# Nanobody mutations against a Burkholderia cepacia complex thioredoxin domain-containing protein

Target sequence: MLKVESPAQLSGQVLTASKALLFLTKPGCPESPVVKDRLERIAGRNSSLVIAMADMSRVPGLATVLKVSQSPTVVLFRRGQRISELTGRMTGMQIQALVDSVHW

Starting nanobody, numbered sequentially: QVQLQESGGGLVEAGGSLRLSCLGSGLTSSLARMGWFRQAPGKEREFVASIGWRSGSTNYADSVKGRFTISRDNAKNTVYLQMSSLKPEDTAVYYCAGRDLKEGDVWGQGTQVTVSS

Predicted structure:
Amino acid sequence: MLKVESPAQLSGQVLTASKALLFLTKPGCPESPVVKDRLERIAGRNSSLVIAMADMSRVPGLATVLKVSQSPTVVLFRRGQRISELTGRMTGMQIQALVDSVHW
Amino acid sequence: QVQLQESGGGLVEAGGSLRLSCLGSGLTSSLARMGWFRQAPGKEREFVASIGWRSGSTNYADSVKGRFTISRDNAKNTVYLQMSSLKPEDTAVYYCAGRDLKEGDVWGQGTQVTVSS
């Protein structure tokens, strides 16, 4: 799982991918470990999917640039375009449905 | 309960234009994308175009790029498909569809588009 520590890494390493999931979290978020585990399982089934995470508290301005205020948030990008997102409590099935939105 | 209703279908001559509308009701915060699919007699339903409900990002089938435009009006809960340079091959039932991340895919009843030569 790629760790995004700057807006430049977002642009250069995530938004350049044909398909990417960006996992946005905050310290102490109780749902983050569960979401991280589910994302790693989905990555194992999707070899072309780039999965990245960012701690919004450690990357100033990232939440503002992405217009994300809640943790956890998972954003699907296709060729640098935001396709869909999930926020808050989410299931593995909902995350898979998010990934499947890339075909739409 | 999400419901989708298409309108604007009809008979049009080749080279003509037509605008389809899709009115959504009961839309939820988990709606990710809206789109159009079509099915000609004896063929499988095929993707036409989609738009991200919040993002506005668009995707088109190669066969319609440059001729069809999808757009949305969130305030009216409506998605549009502007079709131009229509060909007889575009003849089909056009379905509005929504991808809801919690409830799955939702489909309208369809509207007939017939392009005469």

Every structure and binding outcome described here was computed, not measured.

## Arg99→Lys

Applied to the starting nanobody, Arg99→Lys in CDR3 was predicted to favor binding. Lysine kept arginine's packing against target Ser101 and Trp104 but lost target Asp100. Binder Arg54 gained a salt bridge to target Glu85, and binder Arg33 a hydrogen bond to the target Trp104 backbone. These gains may have outweighed Arg33 nearing the like-charged target Arg78 and binder Asn59 losing its hydrogen bond to that arginine. This mutant became the current lead.

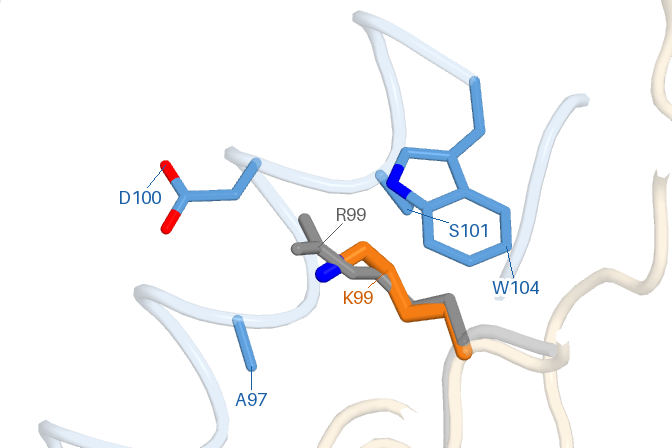
Arg99→Lys, with the old side chain gray, the new one orange, and target Ala97, Asp100, Ser101 and Trp104 blue. These views use one predicted model apiece and draw its polar contacts as dashes; the text goes by what most predictions agree on, which may be fewer bonds.

## Asn59→Tyr and Gly98→Asp

In terms of predicted binding, Asn59→Tyr with Gly98→Asp was a large step backward from the current lead. In CDR2, Asn59 had rested against target Arg78 and Trp104 and hydrogen-bonded to the latter's backbone, while Gly98 in CDR3 had grazed that tryptophan. The mutant could not be placed reliably, and neither mutation could be blamed individually.

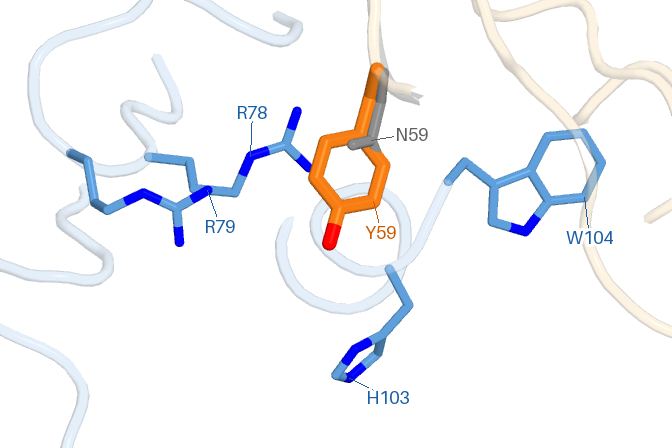
Asn59→Tyr overlaid on the earlier pose, with target Arg78, Arg79, His103 and Trp104.

## Ser55→Thr and Asn59→Tyr

For Ser55→Thr with Asn59→Tyr, both in CDR2, the prediction was reduced binding. Unlike the loosely engaged serine, Thr55 packed against target Arg82 and hydrogen-bonded to the target Ile83 backbone, and the backbone of binder Thr58 bonded to target Gln81. However, Tyr59 kept target Arg78 but lost Trp104, and binder Arg54 lost its salt bridge. The losses apparently mattered more.

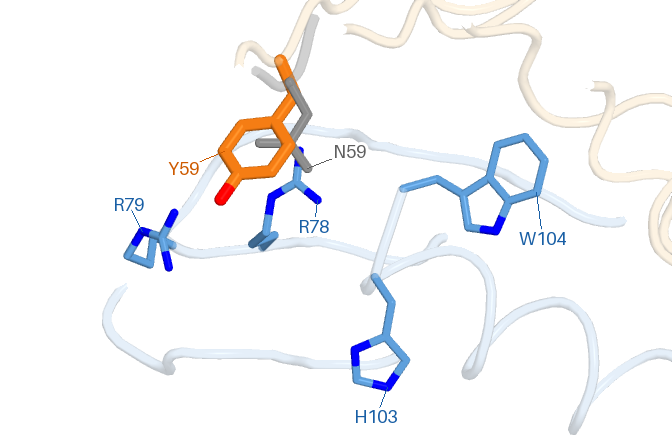
Asn59→Tyr beside target Arg78, Arg79, His103 and Trp104.

## Ser50→Gly

Applied to the current lead, Ser50→Gly in CDR2 was predicted to disfavor binding strongly. Serine had lain against target Trp104 and hydrogen-bonded to its backbone. Glycine has no hydroxyl to offer, and no dependable pose emerged, suggesting that this lead relied on the serine's contacts.

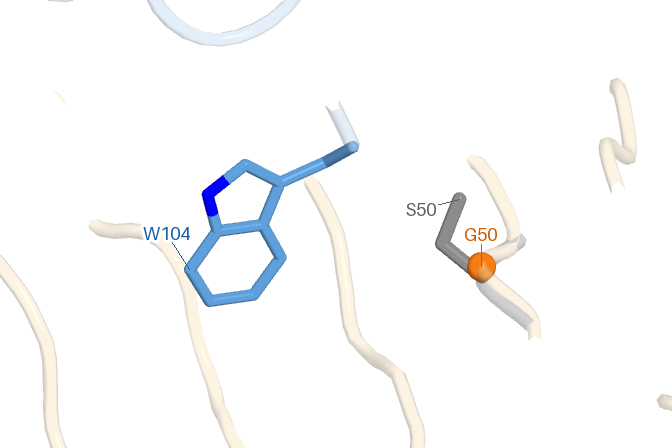
Ser50→Gly overlaid on the earlier pose, with target Trp104.

## Arg33→Trp and Lys99→Tyr

In modelled binding, Arg33→Trp with Lys99→Tyr fell far behind the current lead. Arg33 in CDR1 had hydrogen-bonded to the backbones of target Ile83 and Trp104, and binder Lys99 had contacted target Ser101 and Trp104. The mutant's placement was uncertain, perhaps because rigid aromatic rings fitted poorly where flexible chains had been.

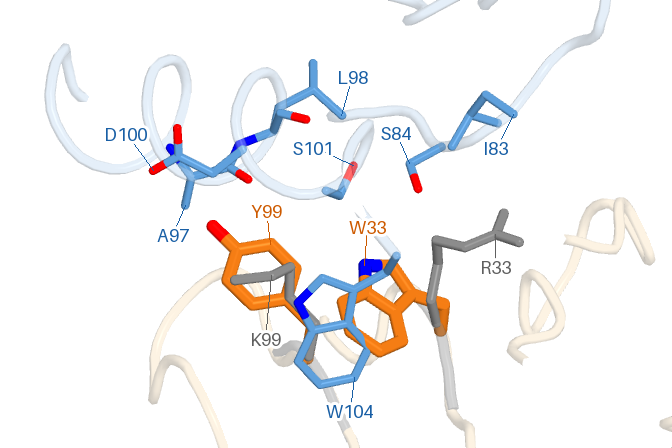
Arg33→Trp and Lys99→Tyr overlaid on the earlier pose, with target residues including Ile83, Ser101 and Trp104.

## Ser50→Gly and Ser55→Trp

For Ser50→Gly with Ser55→Trp, the prediction was greatly enhanced binding. Gly50 only brushed target Trp104, but Trp55 spread across target Lys67, Arg82 and Glu85 and hydrogen-bonded to the glutamate. An indole suits such a patch because it can cover long side chains while donating a hydrogen bond. Binder Arg33 and Lys99 picked up target Ser101 and Asp100, respectively, and binder Asn59 moved its hydrogen bond from the backbone of target Trp104 to that of His103.

Since Ser50→Gly alone had fared badly, Trp55 evidently made the difference. Both mutations were carried forward.

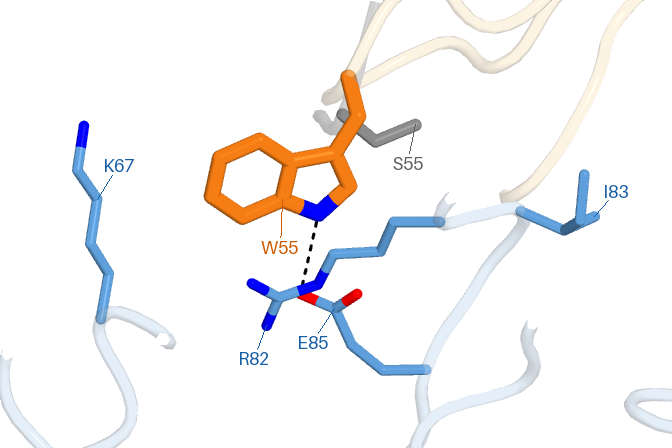
Ser55→Trp beside target Lys67, Arg82, Ile83 and Glu85.

## Thr58→Met and Glu103→Arg

Applied to the current lead, Thr58→Met with Glu103→Arg was predicted to be roughly binding-neutral. CDR2 position 58 skimmed target Gln81 either way, and CDR3 position 103 made no lasting contact, which probably explained the tolerance. Binder Trp55 lost its hydrogen bond to target Glu85, and the mutant was not kept.

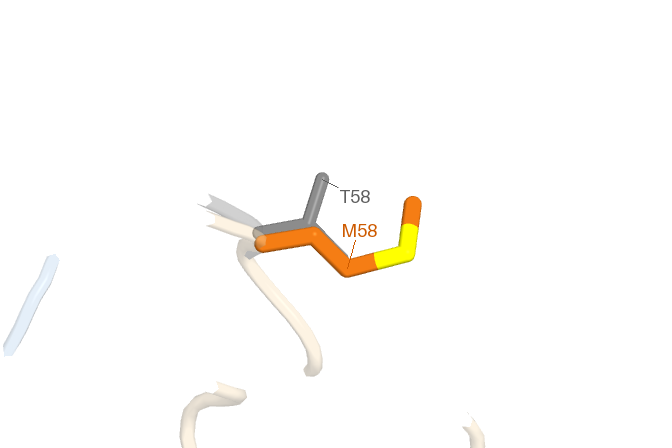
Thr58→Met, with no target residue near enough to draw.

## Arg33→Val and Arg54→Asn

In terms of predicted binding, Arg33→Val with Arg54→Asn was an improvement over the current lead. Val33 still packed against target Ser101 and Trp104 but gave up target Ile83 and arginine's hydrogen bonds. In CDR2, Asn54 lacked the salt bridge to target Glu85, and binder Asn59 lost its bond to target His103.

These losses did not explain the gain. Removing positive charge near target Arg78 and Lys67 may have helped. Both mutations entered the lead.

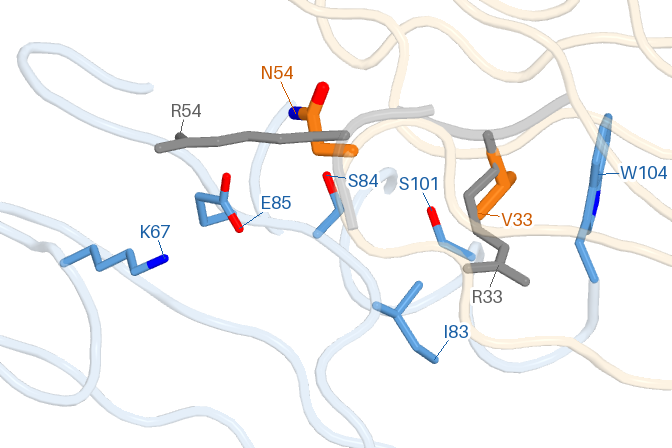
Arg33→Val and Arg54→Asn with target residues including Ile83, Glu85, Ser101 and Trp104.

## Met34→Trp and Gly98→Tyr

For Met34→Trp with Gly98→Tyr, the prediction was sharply reduced binding. Met34 in CDR1 and Gly98 in CDR3 had made only glancing contact with target Trp104. No trustworthy complex emerged. Position 34 usually points into a nanobody's core, so the added bulk may have disturbed the fold as well as the interface.

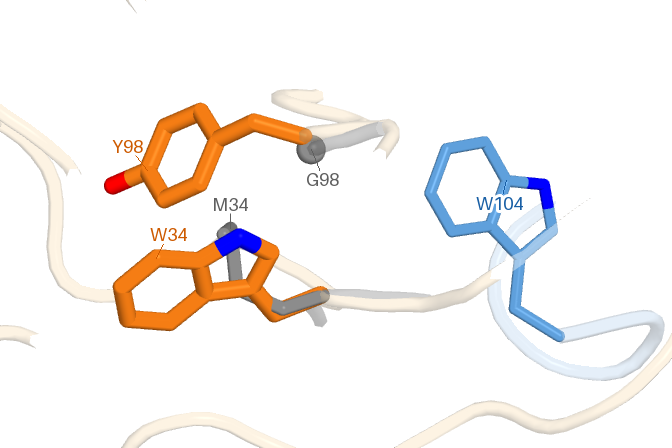
Met34→Trp and Gly98→Tyr overlaid on the earlier pose, with target Trp104.

## Ala97→His and Gly98→Val

Applied to the current lead, Ala97→His with Gly98→Val was predicted to disfavor binding heavily. At the base of CDR3, binder Ala97 had sat against target Trp104, with binder Gly98 just within reach. The mutant found no clear pose, possibly because the larger side chains took the indole's space.

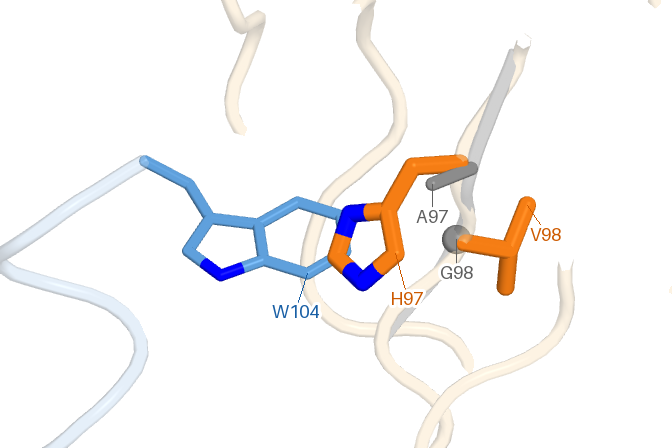
Ala97→His and Gly98→Val overlaid on the earlier pose, with target Trp104.

## Gly50→Ile and Trp55→Glu

In computed binding, Gly50→Ile with Trp55→Glu was a major step backward. With no reliable pose, the reasons could only be inferred. Glu55 removed the ring that had covered target Arg82 and Glu85, putting a like charge near the latter. Binder Ile50 may also have crowded target Trp104, which glycine had scarcely met.

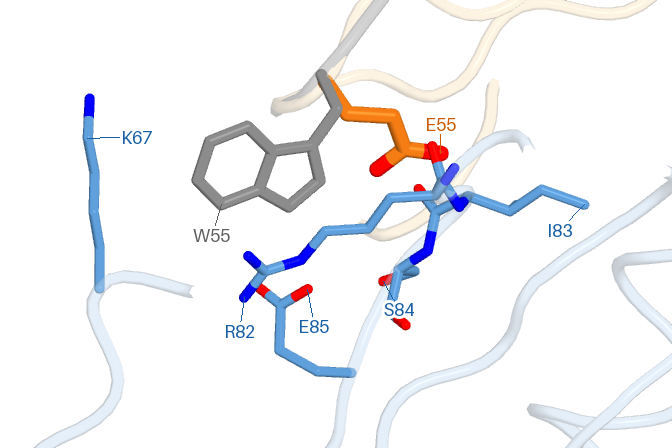
Trp55→Glu overlaid on the earlier pose, with target residues including Lys67, Arg82 and Glu85.

## Met34→Arg and Asn59→Tyr

For Met34→Arg with Asn59→Tyr, the prediction was much weaker binding. Binder Asn59 had nestled against target Arg78 and Trp104, whereas Met34 had hardly reached the target. The complex was poorly defined. A buried charge at 34 or an oversized ring at 59 could have been responsible.

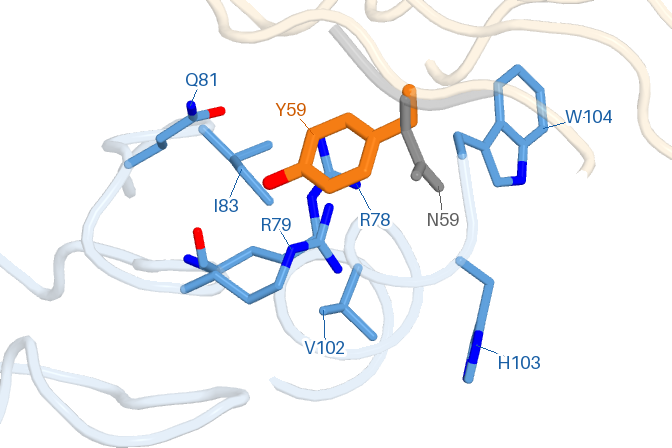
Asn59→Tyr overlaid on the earlier pose, with target residues including Arg78, His103 and Trp104.

## Val33→Ile and Ser57→Gly

Applied to the current lead, Val33→Ile with Ser57→Gly was expected to disfavor binding strongly. Binder Val33 had contacted target Ser101 and Trp104, while Ser57 in CDR2 had met target Gln81 and hydrogen-bonded to the target Arg82 backbone. Losing that bond or enlarging the valine might explain why no convincing pose emerged.

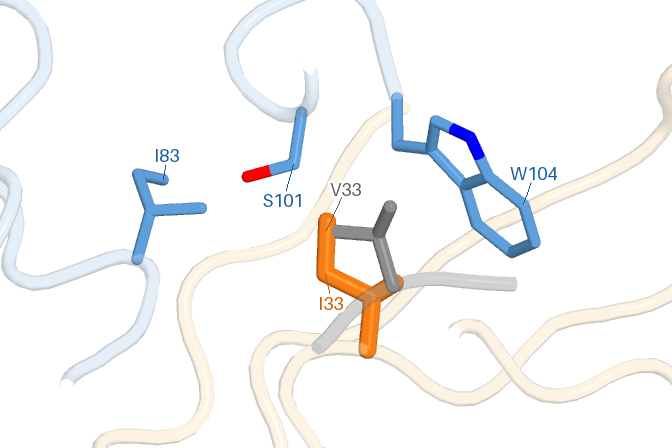
Val33→Ile with target Ile83, Ser101 and Trp104.

## Ser57→Pro and Lys102→Arg

In terms of predicted binding, Ser57→Pro with Lys102→Arg was a large loss relative to the current lead. The mutant's docking was uncertain. Proline cannot donate a hydrogen bond to the target Arg82 backbone, whereas Lys102 in CDR3 had only grazed target Gln94. That made proline the likelier cause, though it was not tested alone.

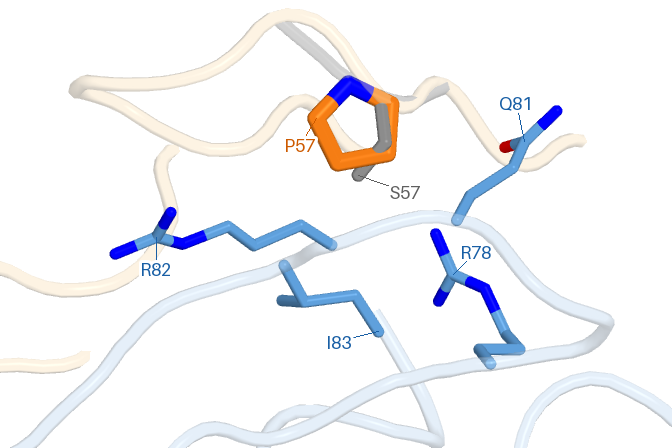
Ser57→Pro overlaid on the earlier pose, with target Arg78, Gln81, Arg82 and Ile83.

## Gly98→Trp and Lys102→Asn

For Gly98→Trp with Lys102→Asn, the prediction was greatly reduced binding. The original residues had lightly touched target Trp104 and Gln94, respectively, and the mutant had no well-defined pose. As with the earlier replacements of binder Gly98, there may have been no room for a larger residue.

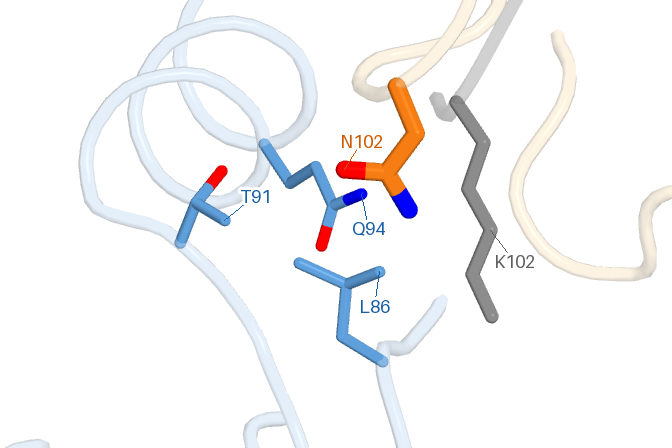
Lys102→Asn overlaid on the earlier pose, with target Leu86, Thr91 and Gln94.

## Ala32→Ile

Applied to the current lead, Ala32→Ile in CDR1 was predicted to disfavor binding severely. Alanine had made only marginal contact with target Ile83, Ser84 and Ser101, yet the mutant could not be positioned with confidence. The branched side chain may have crowded the target or reshaped the loop.

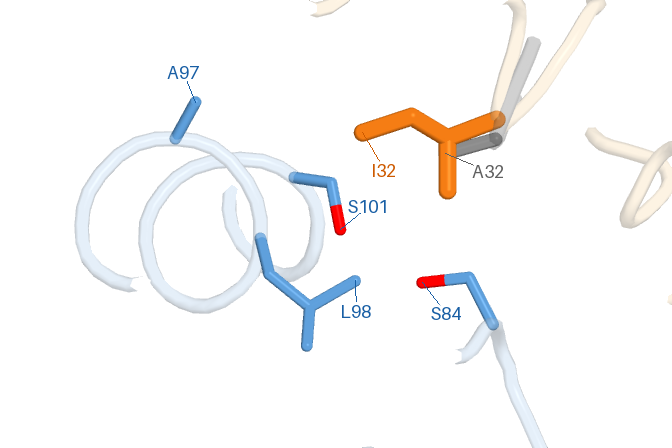
Ala32→Ile overlaid on the earlier pose, with target Ser84, Ala97, Leu98 and Ser101.

## Arg33→Val, Ser50→Gly, Arg54→Asn, Ser55→Trp and Arg99→Lys together

The best design carried these five mutations. Its interface was confidently modelled, and its predicted binding was far better than the starting nanobody's.

Final sequence: QVQLQESGGGLVEAGGSLRLSCLGSGLTSSLAVMGWFRQAPGKEREFVAGIGWNWGSTNYADSVKGRFTISRDNAKNTVYLQMSSLKPEDTAVYYCAGKDLKEGDVWGQGTQVTVSS

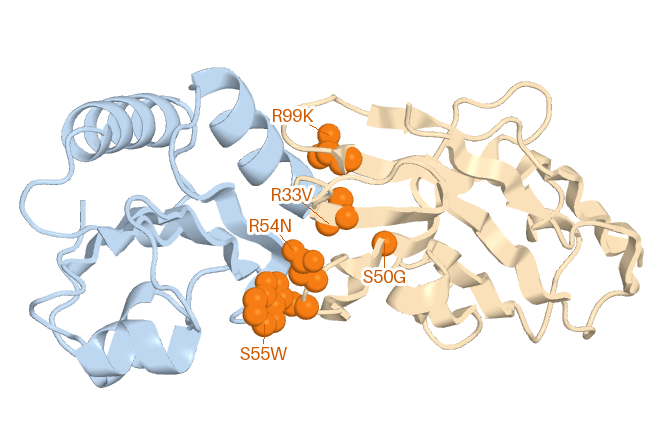
The final complex, with the target pale blue, the binder pale orange and the mutated side chains as orange spheres.

## What this target wants from a binder

The predictions favored enclosing the target's terminal Trp104 with aromatic framework residues Phe37 and Phe47, compact binder residues Val33, Asn59 and Ala97, and CDR3's Lys99 and Asp105. Nearby, binder Leu101 supplied hydrophobic packing against target Leu86, Ala97 and Leu98.

Along the target strand from Gln81 to Glu85, they favored a large aromatic hydrogen-bond donor at binder position 55 and a small hydroxyl side chain at 57. The binder's arginines at 33 and 54 were better replaced, at least as a pair, by smaller neutral residues.

The predictions argued against enlarging binder Ala32 and against Gly50 without Trp55. Mutants with bulk at binder positions 97 or 98, tyrosine at 59, or replacements of Met34 or Ser57 also fared poorly, although each of those changes was tested only alongside another mutation.